Biochemist: Which surface of this Streptosporangiales stress-response A/B barrel domain-containing protein does the nanobody cover?

The target is: MIYHQVRLAMKPDAPEDQVQHALDLMRTLGEKLDVVEFFMVGRDFGGEFHYGAMYALKDIDAFRTYMYDPLHRQIDAIGLPLTANMISQDLTDDPDPEIGAKIAQVHTDRFSDHPELLGLVESLDAYEGSGVPTDDSKPQS

The starting nanobody is: QLQLVESGGGLVQAGGSMRLSCAASRNIENDLVGWHRQAPGKQRELVAKILREYTDYADSVKGRFTISRDNTKNTVYLQMNSLKVEDTAVYYCAALNPSTFRKYWGQGTQVTVSS

The two are predicted to dock like this:
Amino acid sequence: MIYHQVRLAMKPDAPEDQVQHALDLMRTLGEKLDVVEFFMVGRDFGGEFHYGAMYALKDIDAFRTYMYDPLHRQIDAIGLPLTANMISQDLTDDPDPEIGAKIAQVHTDRFSDHPELLGLVESLDAYEGSGVPTDDSKPQS
Amino acid sequence: QLQLVESGGGLVQAGGSMRLSCAASRNIENDLVGWHRQAPGKQRELVAKILREYTDYADSVKGRFTISRDNTKNTVYLQMNSLKVEDTAVYYCAALNPSTFRKYWGQGTQVTVSS
């Protein structure tokens, strides 16, 4: 299984109805794709993020199908302009020693095939899990 | 963890050329690598970006600046030609991981263009 997880902090001026529409499209993506074993889209508490989602994919082929779906790109086009910061993480219990490289390759291939998405992600204040800028009080590993 | 070290900045006359280097502590072939600049009193702006074979530039530098990569040295370059006084800024290298959206910054290198 590969668990694709995102955490989202919305812009202060993002219209609430547009934010909710983007979240509903994320739910539609999880409901319509046969490769999604289960999913959640919900609220995030205890930190700087407001919402989160998780999609469970059986294997790397299912993960690639999910990542390349046209509705996923539509969600990015609508949702990223509303988003101040986000984190993306892929968790897996797949024993393949190459699984991390395969996951990374799917991500890079997707942006290379759809370079219009690059402008959307560049403008984010990207959150660094292990490399938070200039704050030495947080662990790095 | 990723460290980025910029080099190659300095003083140059208007119309001159300069090449900046961004040396990475690991392979960054699959990262979105960008050069940014911040002039005194201005917001930081993206100047050029590279992901694999894809390159793009800010309108203000198109035809004058070229981004390139040497993966054997884990290094990204910015060739700056036909320099103008308005190109004076601190230039920063950044690498963004497409899988996680983690972004790493270098410390910056000063470029000063004199008339």
């Amino acid at each position: 299984m590969i668990y694709h997880q995102v955490r989202l902090a919305m812009k202060p001026d993002a219209p609430e109805d547009q934010v909710q529409h983007a979240l509903d499209l994320m739910r539609t993506l999880g409901e319509k794709l046969d490769v999604v074993e289960f999913f959640m889209v919900g609220r995030d508490f205890g930190g700087e993020f407001h919402y989160g989602a998780m999609y469970a994919l059986k294997d790397i082929d299912a993960f690639r199908t999910y990542m390349y779906d046209p509705l996923h790109r539509q969600i990015d086009a609508i949702g990223l302009p509303l988003t101040a910061n986000m984190i993306s993480q892929d968790l897996t219990d797949d024993p393949d020693p190459e699984i991390g490289a395969k996951i990374a390759q799917v991500h890079t291939d997707r942006f290379s095939d759809h370079p219009e998405l690059l402008g959307l992600v560049e403008s984010l204040d990207a959150y660094e899990g292990s490399g938070v800028p200039t704050d030495d009080s947080k662990p790095q590993s | 963890q990723l460290q980025l070290v910029e080099s190659g900045g300095g003083l140059v006359q208007a119309g001159g050329s300069m090449r900046l280097s961004c040396a990475a502590s690991r392979n960054i072939e699959n990262d979105l690598v960008g050069w940014h600049r911040q002039a005194p009193g201005k917001q930081r702006e993206l100047v050029a970006k590279i992901l694999r074979e894809y390159t793009d530039y800010a309108d203000s530098v198109k035809g004058r600046f070229t981004i390139s990569r040497d993966n054997t040295k884990n290094t990204v370059y910015l060739q700056m030609n036909s320099l103008k006084v308005e190109d004076t800024a601190v230039y920063y290298c950044a690498a963004l991981n497409p899988s996680t959206f983690r972004k790493y910054w270098g410390q910056g290198t000063q470029v000063t263009v004199s008339s």

Structural biologist: Mostly a helical face, mixing hydrophobic and acidic side chains, plus a neighbouring strand. Every structure and binding outcome here is a computed prediction, not a measurement. Numbering is sequential, without an antibody scheme.

Biochemist: What does the CDR1 edit p.Asn30Ser do?

Structural biologist: Asn30 rests against target Thr108 and makes a backbone hydrogen bond to it. The prediction is about level, so Asn30 stays. Serine keeps that bond, suggesting the lost packing matters little.

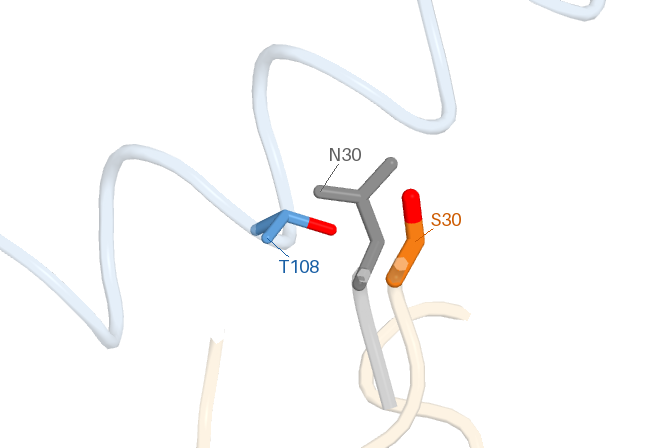
The p.Asn30Ser edit beside target Thr108, with the old side chain gray, the new one orange and the target blue. Only one of the repeated predictions is pictured each time, with dashes for its possible hydrogen bonds; only those that persist from model to model count as bonds in the text.

Biochemist: And p.Leu32Phe with p.Arg52Lys?

Structural biologist: Leu32 in CDR1 touches target Leu118 and Glu122; Arg52 in CDR2 touches target Thr108 and salt-bridges Asp109. This mutant comes out behind. Phenylalanine keeps both contacts, while lysine keeps the bridge but packs less. Either edit could be responsible.

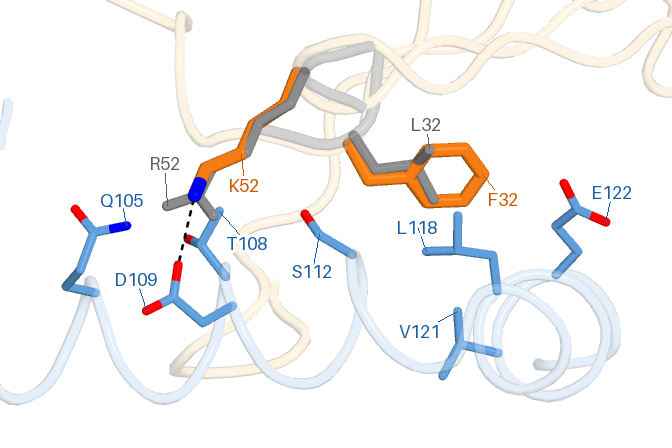
Edits p.Leu32Phe and p.Arg52Lys with target Thr108, Asp109, Leu118 and Glu122.

Biochemist: What about p.Ser99Tyr in CDR3?

Structural biologist: Ser99 contacts target His107 and makes a backbone hydrogen bond to Ser88 on the target's strand. The modelled interface deteriorates. Tyrosine cannot be placed reliably, so crowding is only a guess.

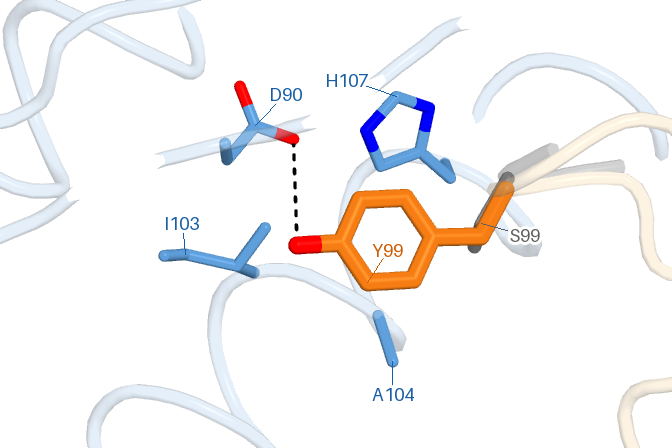
The p.Ser99Tyr edit near target Asp90 and His107.

Biochemist: How does p.Asn30Leu fare?

Structural biologist: Asparagine's only target partner is Thr108. The mutant comes out far ahead in the prediction and becomes the working design. Leucine retains the backbone bond and lies across target Ala104, Gln105 and Thr108, probably burying more of that helix. Binder Leu51, Arg52 and Pro98 also gain contacts.

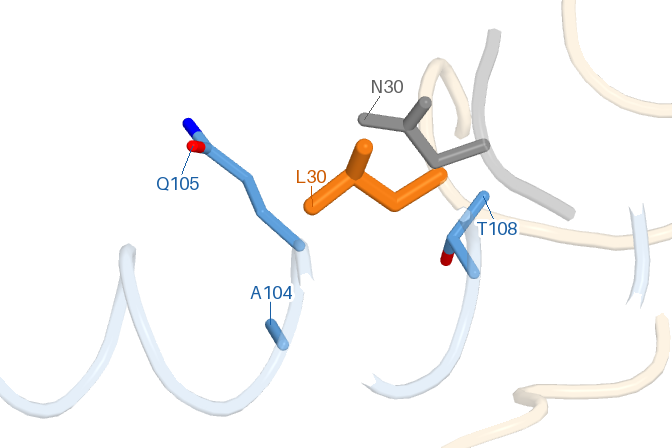
The p.Asn30Leu edit with target Ala104, Gln105 and Thr108.

Biochemist: With Leu30 in place, what about p.Pro98Gln?

Structural biologist: This CDR3 proline sits against target His107, Thr108 and Phe111. The modelled interface deteriorates sharply. No dependable pose emerges, though a polar amide may suit the aromatic neighbourhood poorly.

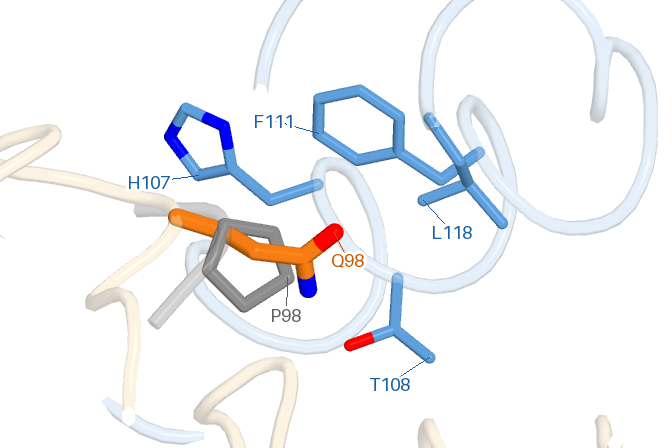
The p.Pro98Gln edit near target His107, Thr108 and Phe111.

Biochemist: And p.Ser99Leu with p.Tyr104Lys, both in CDR3?

Structural biologist: Ser99 meets target Ser88 and His107, and Tyr104 touches target Glu128 and Gly129. The pair falls far behind. Both new residues have uncertain positions, so contacts cannot explain the loss.

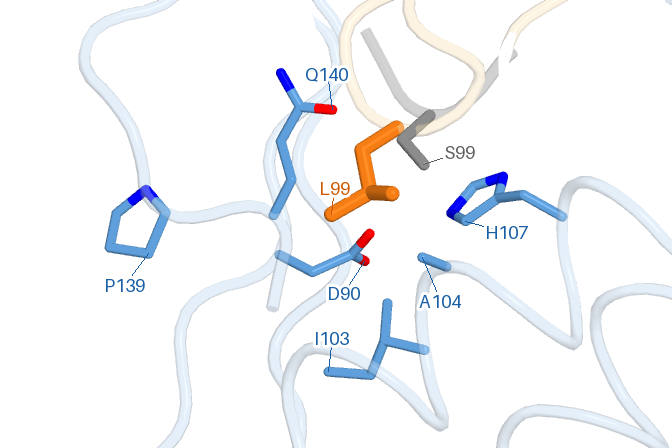
The p.Ser99Leu edit near target Asp90 and His107.

Biochemist: What happens with p.Arg52Glu and p.Tyr104His?

Structural biologist: Arg52 now touches target Thr108 and Ser112 while bridging to Asp109; Tyr104 still meets target Glu128 and Gly129. The prediction hardly moves, and neither edit is kept. Glutamate hydrogen-bonds to target Gln105 and Ser112, perhaps offsetting repulsion from Asp109. Histidine finds no lasting partner.

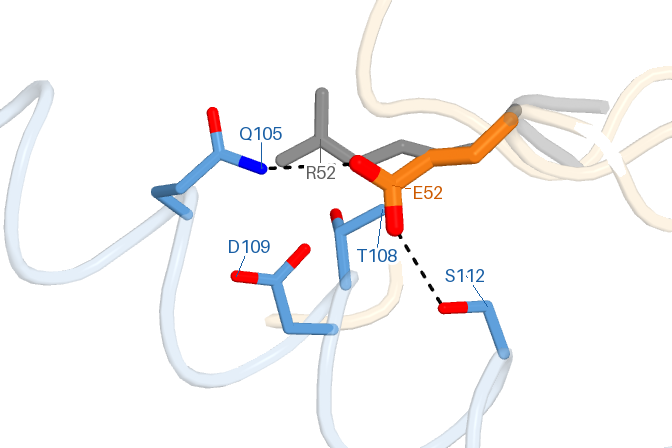
The p.Arg52Glu edit with target Gln105, Asp109 and Ser112.

Biochemist: What about p.Ser99Ala?

Structural biologist: Serine's target partners remain Ser88 and His107. This mutant comes out about even, leaving the working design unchanged. Alanine preserves both interactions, so the hydroxyl appears dispensable.

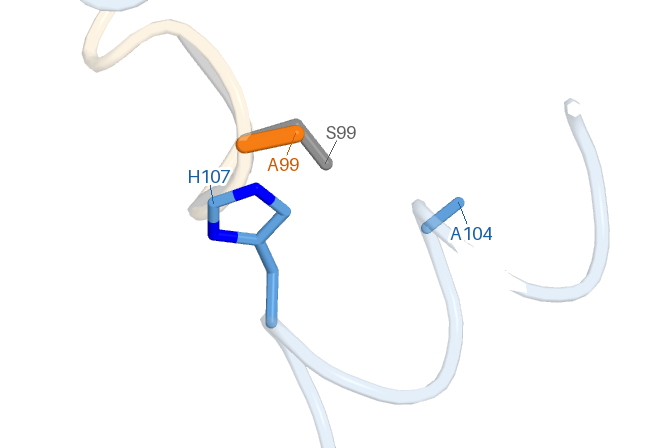
The p.Ser99Ala edit beside target Ala104 and His107.

Biochemist: And p.Leu32Phe paired with p.Arg52Tyr?

Structural biologist: Leu32 contacts target Leu118 and Glu122, and Arg52 target Thr108, Asp109 and Ser112. The modelled interface deteriorates greatly. The pose shifts, phenylalanine touches only Leu118, and tyrosine trades the salt bridge for hydrogen bonds to target Gln105 and Asp109. Two added rings may be hard to accommodate.

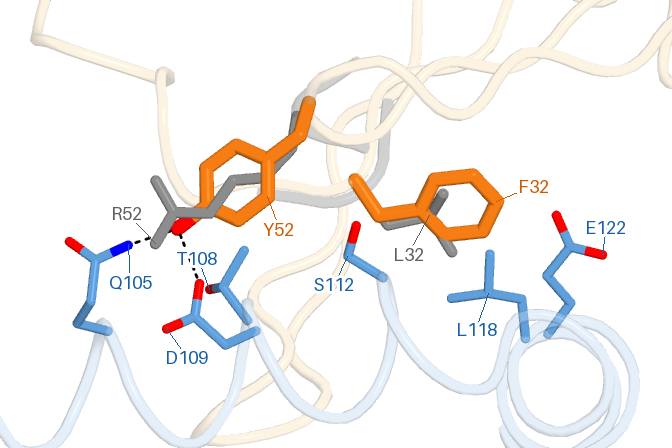
Edits p.Leu32Phe and p.Arg52Tyr with target Gln105, Asp109, Leu118 and Glu122.

Biochemist: How about p.Ser99Ala with p.Tyr104Lys?

Structural biologist: Again, Ser99 engages target Ser88 and His107, and Tyr104 target Glu128 and Gly129. The mutant comes out ahead, and both edits join the working design. Alanine keeps serine's contacts, while lysine salt-bridges target Asp136 in a shifted pose, although binder Lys103 and Trp105 each lose an interaction. Since alanine alone changes little, lysine probably supplies the gain, at least alongside Ala99.

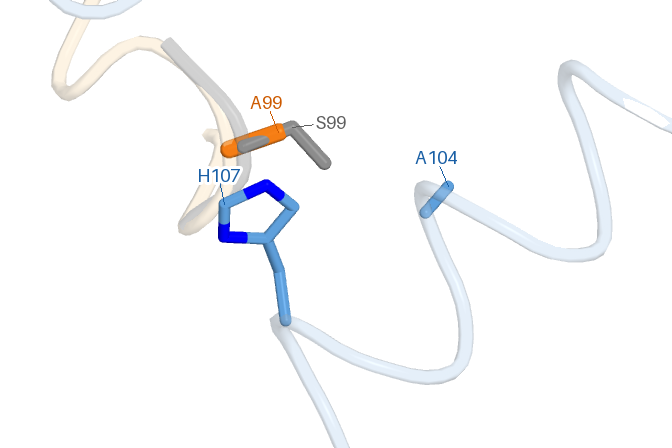
The p.Ser99Ala edit with target Ala104 and His107.

Biochemist: What does p.Arg52Tyr do by itself?

Structural biologist: Arg52 still pairs with target Asp109 and touches Thr108 and Ser112. The mutant falls behind in the prediction. Tyrosine contacts all three and hydrogen-bonds to target Gln105 and Asp109. The salt bridge goes, but the glutamate mutant tolerates that, so the ring's shape may be the problem.

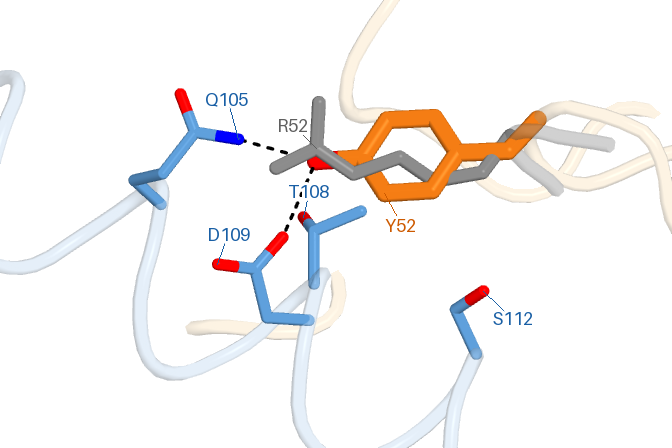
The p.Arg52Tyr edit among target Gln105, Thr108, Asp109 and Ser112.

Biochemist: And p.Leu96Asn in CDR3?

Structural biologist: Leu96 leans on target Val121. The modelled interface deteriorates sharply. Asparagine only grazes the valine, and target Glu122 switches its salt bridge from binder Lys49 to Lys103. Losing hydrophobic contact is the likely cost.

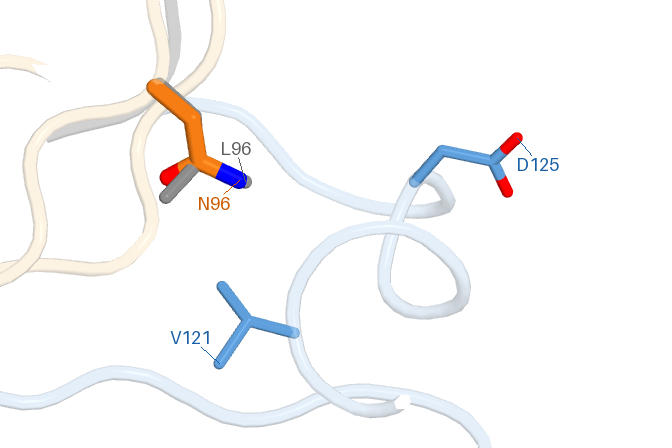
The p.Leu96Asn edit near target Val121 and Asp125.

Biochemist: What about p.Pro98Leu?

Structural biologist: Proline touches target His107, Thr108 and Phe111. The modelled interface improves, and Leu98 is carried forward. The pose adjusts, with leucine against target Phe111 and Leu118, plausibly covering this hydrophobic patch better. Binder Phe101 now reaches target Leu124 and Arg52 hydrogen-bonds to target Ser112, though binder Leu51 loses some packing.

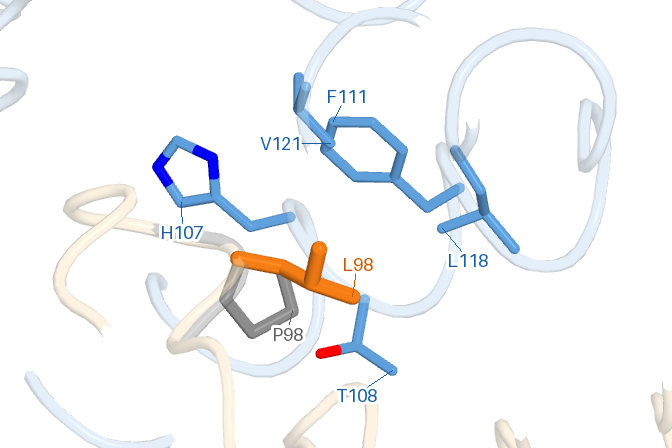
The p.Pro98Leu edit with target His107, Phe111 and Leu118.

Biochemist: How does p.Ala99Tyr fare on this background?

Structural biologist: Ala99 has the backbone bond to target Ser88 and touches His107. The mutant comes out behind. Tyrosine keeps both, hydrogen-bonds to target Asp90 and reaches Ile103 and Ala104. However, the pose moves, and the new interactions with target Ser112 and Leu124 disappear. Bulk here seems to cost fit elsewhere.

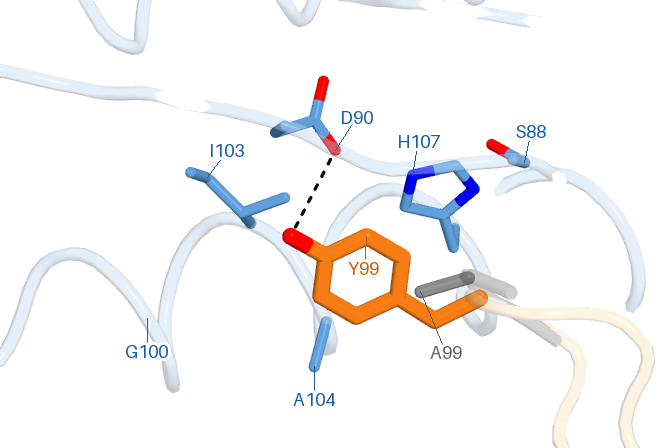
The p.Ala99Tyr edit among target Ser88, Asp90, Ile103 and His107.

Biochemist: And p.Leu32Lys?

Structural biologist: Leu32 lies against target Leu118 and Glu122. This mutant lands far behind in the prediction. Lysine salt-bridges Glu122, but the pose shifts, and both it and binder Leu98 lose target Leu118. The charge pair apparently cannot replace that hydrophobic packing.

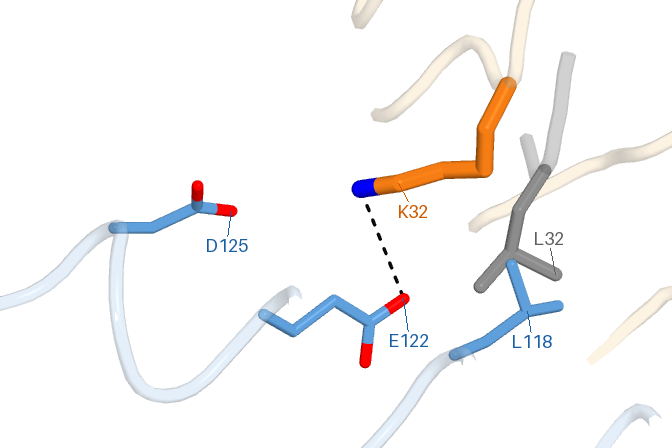
The p.Leu32Lys edit near target Leu118, Glu122 and Asp125.

Biochemist: Which design is best overall?

Structural biologist: The one carrying p.Asn30Leu, p.Pro98Leu, p.Ser99Ala and p.Tyr104Lys. It comes out far ahead of the start, with a confidently predicted interface.

Its sequence is: QLQLVESGGGLVQAGGSMRLSCAASRNIELDLVGWHRQAPGKQRELVAKILREYTDYADSVKGRFTISRDNTKNTVYLQMNSLKVEDTAVYYCAALNLATFRKKWGQGTQVTVSS

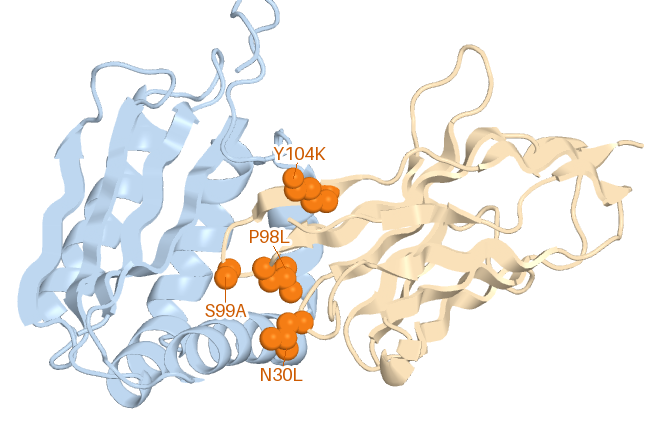
The final complex, with the target pale blue, the binder pale orange and side chains differing from the start as orange spheres.

Biochemist: So what does this target want from a binder?

Structural biologist: The predictions favor leucines against its helices: binder position 30 on target Ala104, Gln105 and Thr108, and positions 32, 51, 96 and 98 across the target's Phe111, Leu118 and Val121 patch. Binder Tyr54 and Phe101 extend that cover, though they, like Leu51, are never varied.

They also favor a small residue at binder position 99, keeping the backbone bond to target Ser88. Binder Lys49 and Arg52 pair with target Glu122 and Asp109, although positive charge at 52 may be optional. Lys104 appears helpful, but its salt bridge is not among the final design's main contacts.

The things to avoid in the binder are polar replacements at 32, 96 and 98, bulk at 99, tyrosine at 52 and possibly phenylalanine at 32, which appears only in paired edits.